Engineer: The target is an Anaerobacillus HTH marR-type domain-containing protein: MGLEEKSQQQTYNQIDHQTVEDLMQAFIRLKRKHIEATNDKKTSEARALVLLSHAPEEGLQIIELSKKMHVSSPFITQLINKMEESGWIIRKNDPKDRRVVRVVLSESGWEAADAVKKQFHQRFTSLAEYLGPEDSRQLSKLLNKTFQFFNSKAGE

The starting design is a 66-residue minibinder: QDYSLLDSAEGRRGFLMFVLGLRIARHPGDEEVRKEAQEIMRKFDAAEGNPEKQFDILYYAWFLLP

The two are predicted to dock like this:
């Protein structure tokens, strides 16, 4: 009884350490890929479309969008110009301060934002098809446990 | 039965808290980021019973990252 329990606890501690290291490395890889995608021009258009689709009816100031996206002033200026050329956004004067420019989605901008959201959802569908039903269920269970841990106020 | 993480309101809420927590951690001391996260959580909770709207809020939070 004592030796077997001691051995199980020793193995448990070693596995938990290695498992934690592997998990941390996986999250670091995922985060790195996300950061690289965020700086890509096509990804930034998708981010801006979705963010503007949730903006107030009067839209966002260009500086507000830049702050939400954590991008530089030159970057946001180029992005806005490109999106206006694509017909996705309209520049408007702020109703309270005519010196302030706001951006809103055009009708085609709303359609593009909806397409972005649908494509994002479809990537999870494709992942489930790639993993197959058993692996998808296991991943979902493990991810749910992970989020419940954070939701318990123990970590974050 | 489908065991997708986002099929339940609890699972969606946990994912949202994780995403918003990552954003807050990436921008320490940014009061506007914290205020926005609180407002997003309020809107999410107010959309209880409407999974389509809760997904829309998740998409918004995800695209705020990093």
């Amino acid at each position: 009884m004592g030796l077997e329990e001691k051995s199980q606890q020793q193995t448990y501690n070693q596995i938990d350490h290695q498992t934690v290291e592997d998990l941390m490395q996986a999250f670091i890889r995922l985060k790195r890929k996300h950061i690289e995608a965020t700086n890509d021009k096509k990804t930034s258009e998708a981010r801006a479309l979705v963010l503007l689709s949730h903006a107030p009816e009067e839209g966002l100031q260009i500086i507000e969008l830049s702050k939400k996206m954590h991008v530089s002033s030159p970057f946001i200026t180029q992005l806005i110009n490109k999106m206006e050329e694509s017909g996705w956004i309209i520049r408007k004067n702020d109703p309270k301060d005519r010196r302030v420019v706001r951006v809103v989605l055009s009708e085609s901008g709303w359609e593009a934002a909806d397409a972005v959201k649908k494509q994002f959802h479809q990537r999870f569908t494709s992942l489930a098809e790639y993993l197959g039903p058993e692996d998808s269920r296991q991943l979902s269970k493990l991810l749910n446990k992970t989020f419940q841990f954070f939701n318990s106020k123990a970590g974050e | 039965q489908d065991y997708s993480l986002l099929d339940s309101a609890e699972g969606r809420r946990g994912f949202l808290m994780f995403v918003l927590g990552l954003r807050i951690a990436r921008h320490p001391g940014d009061e506007e980021v914290r205020k926005e996260a609180q407002e997003i959580m309020r809107k999410f909770d107010a959309a209880e019973g409407n999974p389509e709207k809760q997904f829309d809020i998740l998409y918004y939070a995800w695209f705020l990252l990093p």

Where do they meet?

Analyst: Binder helix 3 lies against target helices bearing Arg47, His54, Lys117 and Phe120, while helix 1 reaches the target's Phe147 and Asn151. Target Lys68 and His70 offer polar contacts. All structures and outcomes here are computed predictions, untested by experiment.

Engineer: Are Tyr59Gln, Phe63Trp and Leu64Gln together expected to increase affinity?

Analyst: No; a decrease is expected. The original helix 3 residues cover target Val50, Leu51 and Phe120, and the variant cannot be placed reliably. Disrupted hydrophobic packing is plausible, but no single substitution can be blamed.

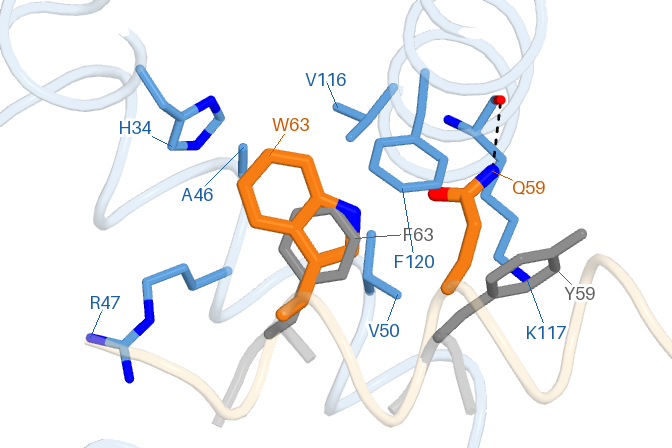
Phe63Trp and Tyr59Gln, old side chains gray and new orange, with target Arg47, Val50 and Phe120 in blue. The close-ups each come from a single predicted structure, whose polar contacts are dashed; the text counts only contacts that most of the models share.

Engineer: Assess whether Arg23Thr damages binding.

Analyst: It does; predicted binding suffers. In helix 1, Arg23 hydrogen-bonds to the backbone of target Lys68, despite lying near the target's like-charged Arg47. Threonine is probably too short for that bond, though its placement is uncertain.

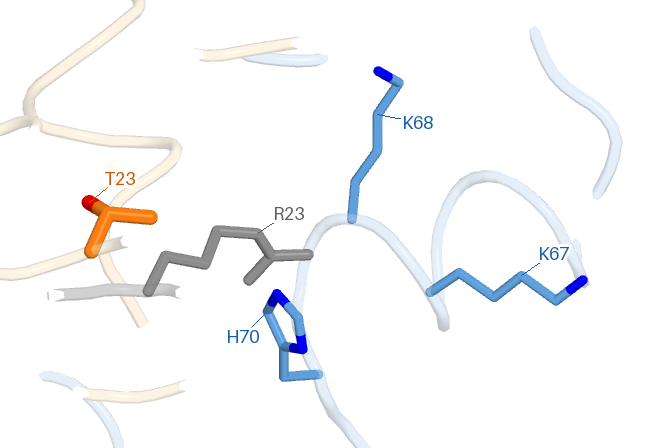
Arg23Thr with target Lys67, Lys68 and His70.

Engineer: Do Leu5Phe, Phe18Tyr, Leu64Val and Leu65Phe make a better or worse binder?

Analyst: A worse one, by prediction. The originals rest against target Leu143, Phe147, Leu51 and His34, respectively. Their replacements may fit poorly, but no dependable arrangement emerges to show how.

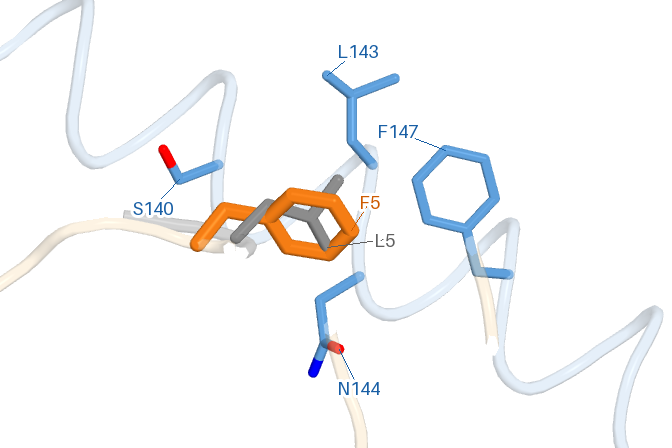
Leu5Phe overlaid on the earlier pose, with target Ser140, Leu143 and Phe147.

Engineer: Characterise the effect of Val33Arg.

Analyst: Neutral: modelled binding is about the same. Either side chain on helix 2 only grazes target His70, and binder Arg23 loses its hydrogen bond. The starting design remains the baseline.

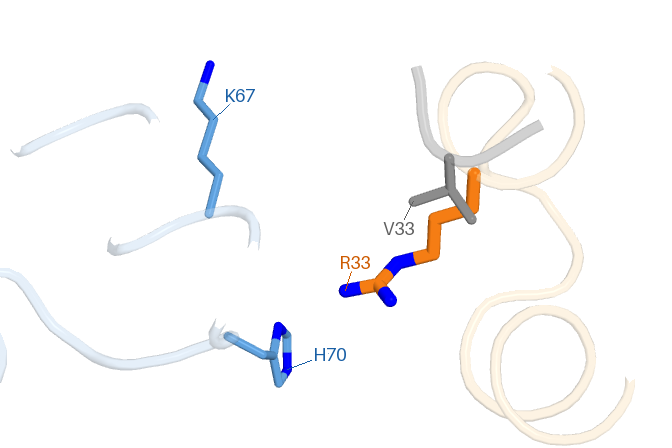
Val33Arg with target Lys67 and His70.

Engineer: Identify the impact of Phe15Val, Arg23Thr and Arg26Ser.

Analyst: Predicted binding strength decreases. All shorten helix 1 side chains, including Phe15, which meets target Phe147, and the new contacts are unresolved. Arg23Thr is unfavourable alone, so it may contribute.

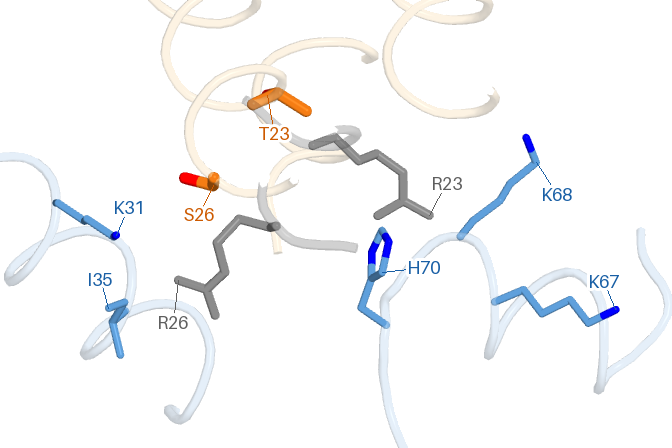
Arg23Thr and Arg26Ser with target Lys31, Ile35 and Lys68.

Engineer: Would Glu36Tyr, Tyr59Lys and Phe63Leu raise or lower binding?

Analyst: Lower it sharply, the predictions say, leaving no trustworthy pose. Tyrosine cannot keep Glu36's salt bridge to target Lys68, lysine may repel target Lys117, and leucine may underfill Phe63's hydrophobic niche.

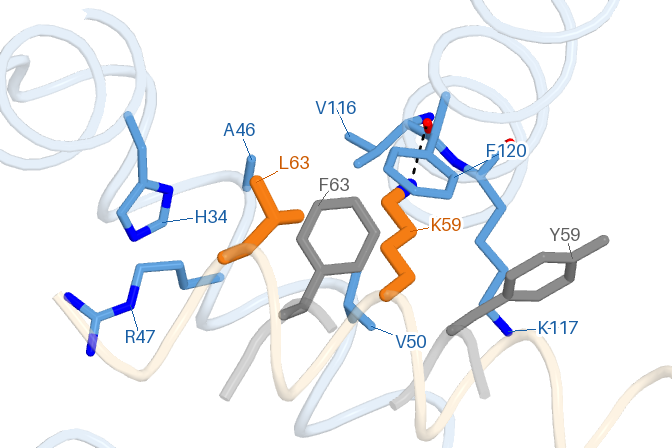
Phe63Leu and Tyr59Lys with target Val50, Lys117 and Phe120.

Engineer: Is Gly14Asn expected to increase affinity?

Analyst: Yes, an increase is expected. Glycine in helix 1 only brushes target Phe147. Asparagine hydrogen-bonds to target Asn144, and binder positions 14 and 18 gain backbone hydrogen bonds with target Asn151, probably securing the helix. This becomes the baseline.

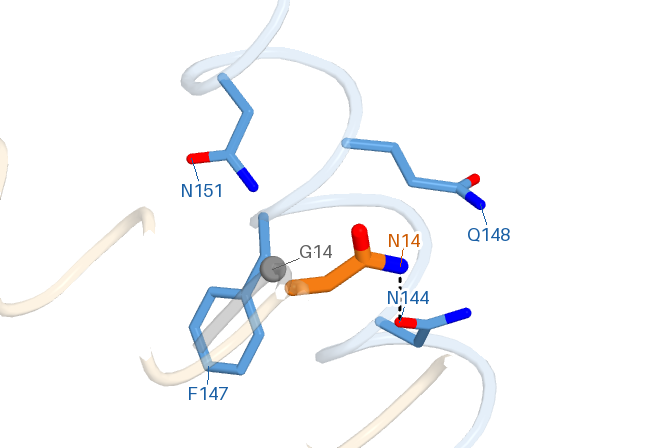
Gly14Asn with target Asn144, Phe147 and Asn151.

Engineer: Assess whether Asp30Lys damages binding.

Analyst: It does; computed binding suffers. The loop aspartate lightly touches target His70, while lysine finds no lasting partner. The binder shifts, losing Phe15's packing on target Phe147 and Asn14's bond to target Asn151, which may explain the cost.

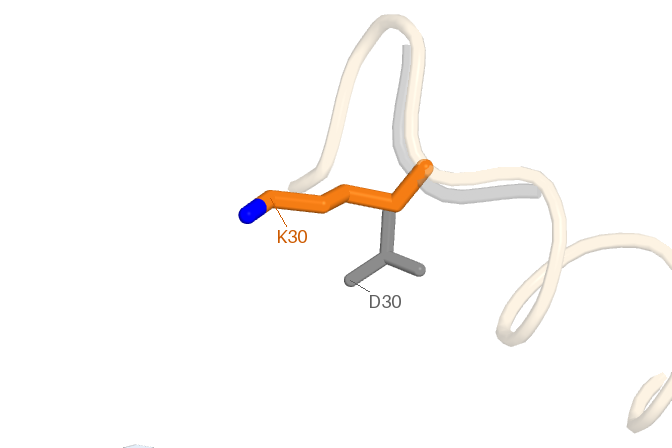
Asp30Lys, with the old binder overlaid on the new pose and no target residue near enough to draw.

Engineer: Do Leu5Ile, Glu10Asp and Tyr59Gln make a better or worse binder?

Analyst: Neither; predicted binding stays comparable, and the baseline stands. Ile5 keeps the backbone bond with target Ser140, Asp10 stays peripheral, and Gln59 still lies against target Lys117 and Phe120. Position 59 apparently needs no aromatic ring.

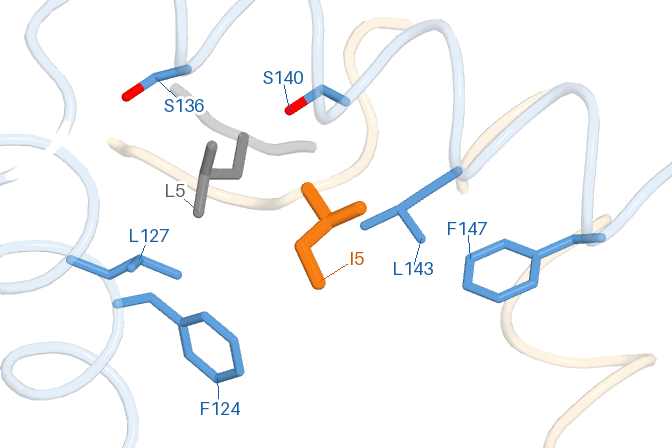
Leu5Ile with target Ser136, Ser140 and Leu143.

Engineer: Characterise the effect of Ala25Ser, His27Tyr and Tyr59Val.

Analyst: Favourable: predicted binding improves, and all three carry forward. Ser25 makes no persistent contact. Tyr27 and Val59 keep their packing but give up hydrogen bonds to target His70 and His121. The binder resettles, with its Leu6, Asp30 and Phe55 engaging target Phe124, His70 and Phe120, respectively, which may outweigh those losses.

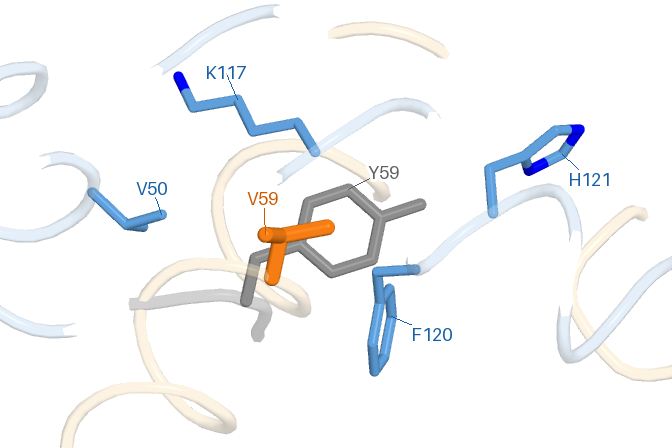
Tyr59Val with target Lys117, Phe120 and His121.

Engineer: Identify the impact of Asp2Leu, Tyr3Asn, Met17Arg and Leu58Ile.

Analyst: Computed binding strength increases, making this the baseline. Arg17 in helix 1 now leans on target Asn151, while loop positions 2 and 3 engage little or not at all. Binder positions 58 and 6 lose packing on target Phe120 and Phe124, so the contacts don't readily explain the gain.

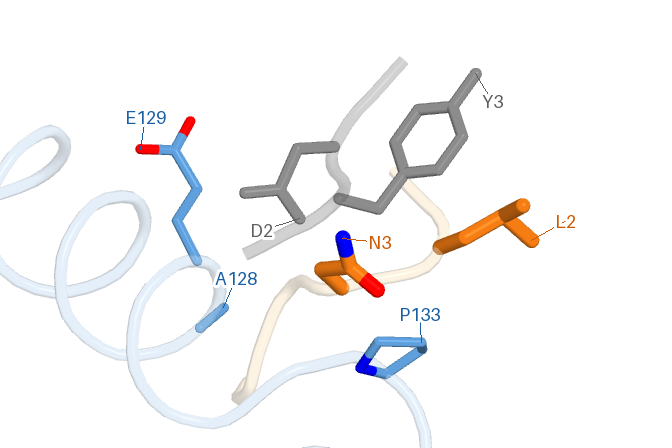
Tyr3Asn and Asp2Leu with target Ala128, Glu129 and Pro133.

Engineer: Relative to the baseline, would Phe55Tyr raise or lower binding?

Analyst: Lower it, by prediction. This helix 3 position has no stable contact in the baseline, whereas tyrosine meets target Phe120 and hydrogen-bonds to the backbone of target His121. But binder Leu5 loses its backbone bond with target Ser140, possibly a poor trade.

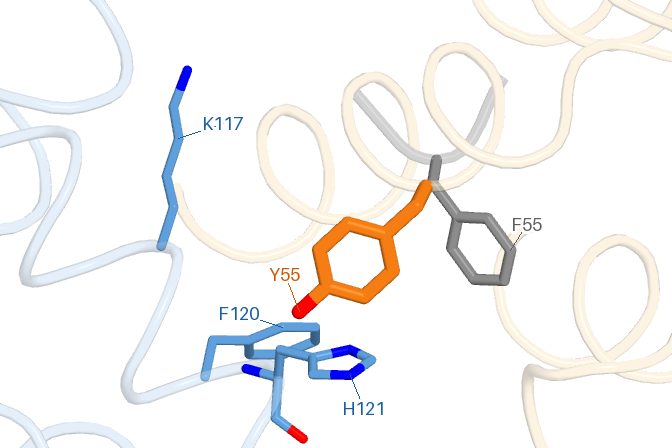
Phe55Tyr with target Lys117, Phe120 and His121.

Engineer: Are Phe15Leu, Arg23Gln and Pro66Thr expected to increase affinity?

Analyst: No; a large decrease is expected. Position 15 swaps target Phe147 for Phe124, Gln23 lacks the bond to target Lys68, and position 66 stays marginal. The binder moves, also losing hydrogen bonds to target Gln148 and Asn151, which suggests helix 1 is unseated.

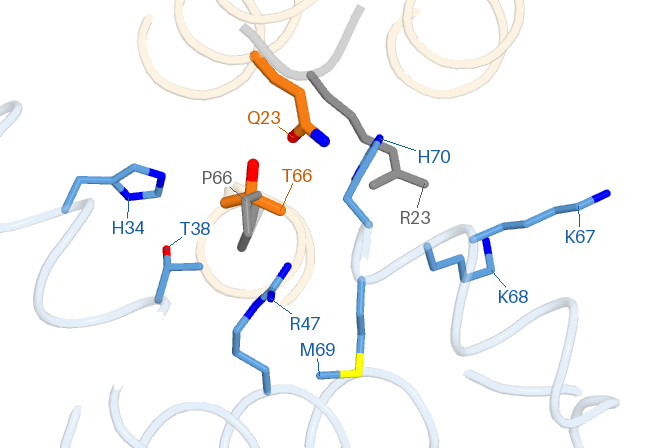
Pro66Thr and Arg23Gln with target His34, Arg47, Lys68 and His70.

Engineer: Assess whether Val59Ala damages binding.

Analyst: It does; modelled binding suffers. Alanine still touches target Phe120, but the pose changes, and binder Leu5, Glu10 and Asn14 lose bonds to target Ser140, Gln148 and Asn151. Valine's bulk may help hold the binder in register.

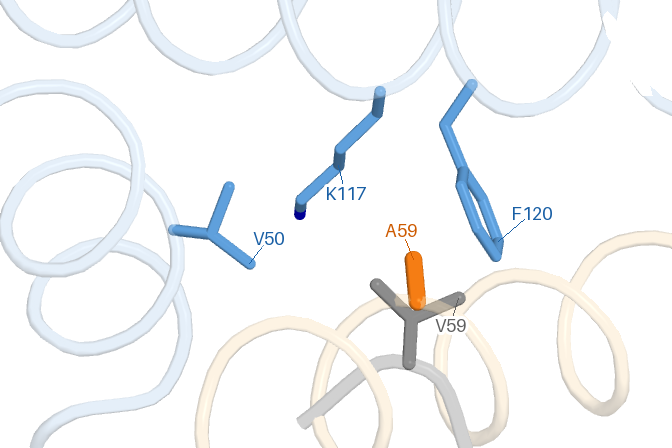
Val59Ala with target Val50, Lys117 and Phe120.

Engineer: Does Gly11Lys make a better or worse binder?

Analyst: A better one, by prediction, and it becomes the baseline. Glycine in helix 1 scarcely reaches target Asn144; lysine's long chain lies against it and hydrogen-bonds to target Ser140. Binder Arg23 also no longer sits close to target Arg47, perhaps easing repulsion.

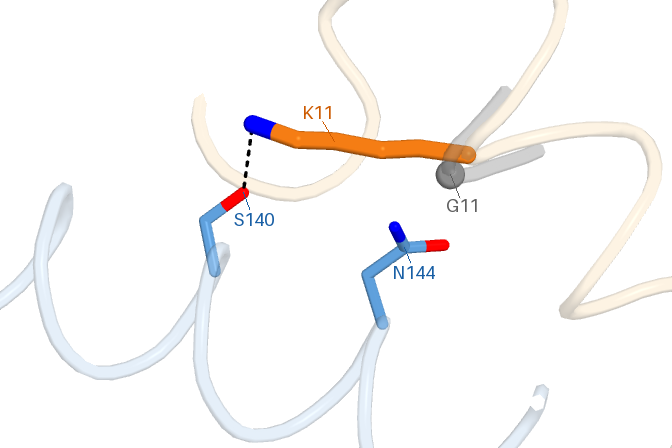
Gly11Lys with target Ser140 and Asn144.

Engineer: Characterise the effect of Trp62Thr.

Analyst: Neutral: predicted binding is essentially unaltered, and the baseline keeps tryptophan. Threonine on helix 3 retains contact with target Phe120 but not Lys31, so the large ring seems dispensable.

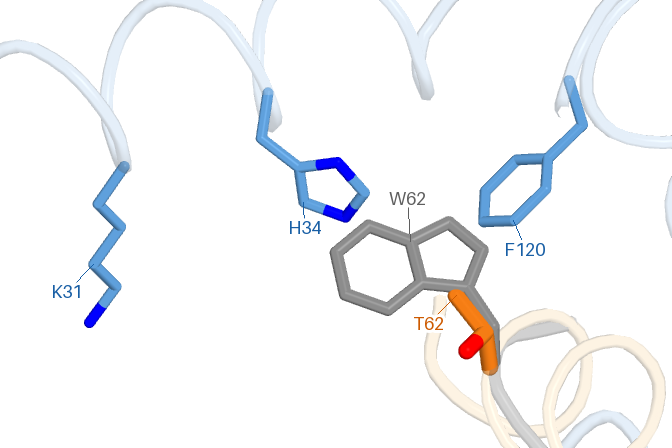
Trp62Thr with target Lys31, His34 and Phe120.

Engineer: Identify the impact of Leu5Met, Val33Ile, Val59Ala and Leu65Ile.

Analyst: Expected binding strength decreases. Met5 trades target Phe124 for Leu127 and Ala128, Ile33 meets target His70 as binder Asp30 loses its bond there, and Ile65 keeps its backbone bond. Ala59 loses target Lys117 and His121 and, being unfavourable alone, is a likely contributor.

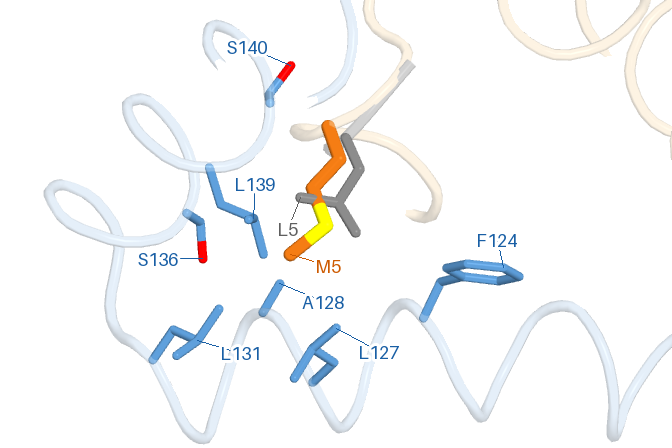
Leu5Met with target Phe124, Leu127, Ala128 and Ser136.

Engineer: Would Asn14Ser, Phe18Tyr, Asp30His and Tyr60Thr raise or lower binding?

Analyst: Lower it greatly, according to the predictions. Ser14 preserves its hydrogen bonds, but Tyr18 loses target Phe27 and His30 only skims target His70. Thr60 bonds to target His54 while giving up target Leu51 and Lys68, and binder Glu36's salt bridge disappears. These losses probably add up.

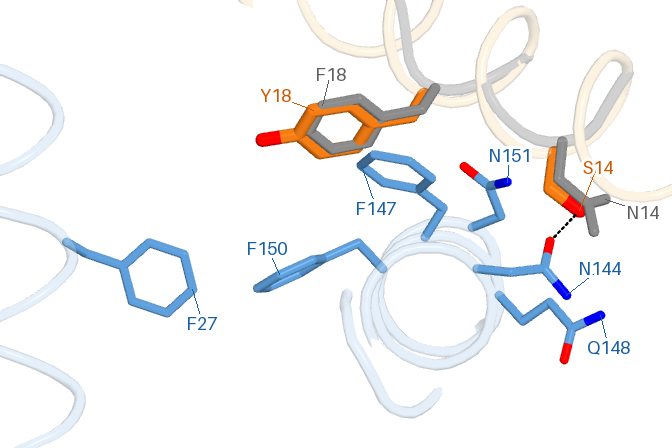
Phe18Tyr and Asn14Ser with target Phe27, Asn144, Phe147 and Asn151.

Engineer: Which design is best overall?

Analyst: The baseline from the Gly11Lys step, which also carries Asp2Leu, Tyr3Asn, Gly14Asn, Met17Arg, Ala25Ser, His27Tyr, Leu58Ile and Tyr59Val. It is predicted to bind far better than the start: QLNSLLDSAEKRRNFLRFVLGLRISRYPGDEEVRKEAQEIMRKFDAAEGNPEKQFDIIVYAWFLLP

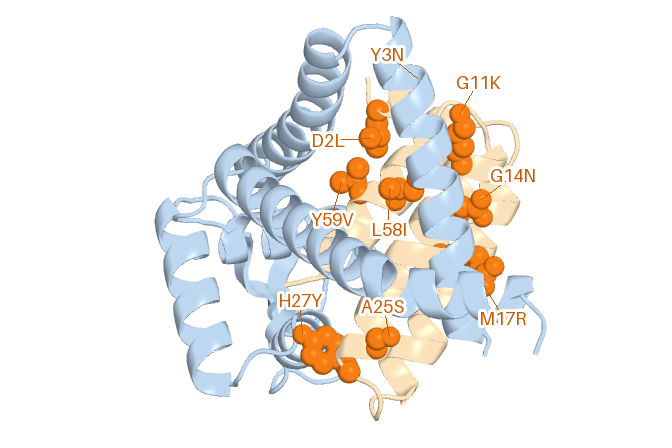
The final complex, target pale blue and binder pale orange, with side chains that differ from the start as orange spheres.

Engineer: What does this target want from a binder?

Analyst: The predictions favour polar side chains at binder positions 11 and 14 that reach target Ser140 and Asn144; lysine and asparagine each help as single substitutions. They also favour keeping binder Arg23 for the backbone of target Lys68, Asp30 near target His70, and more bulk than alanine at position 59, against target Phe120.

With less certainty, since they change only in groups, the predictions favour binder Phe15 and Phe18 against target Phe147, Phe63 among target Val50, Val116 and Phe120, and Glu36 and Tyr60 as partners for target Lys68. They argue against shrinking those aromatics, shortening Arg23, or putting lysine at 30 or tyrosine at 55, where a new local contact comes with a loss elsewhere.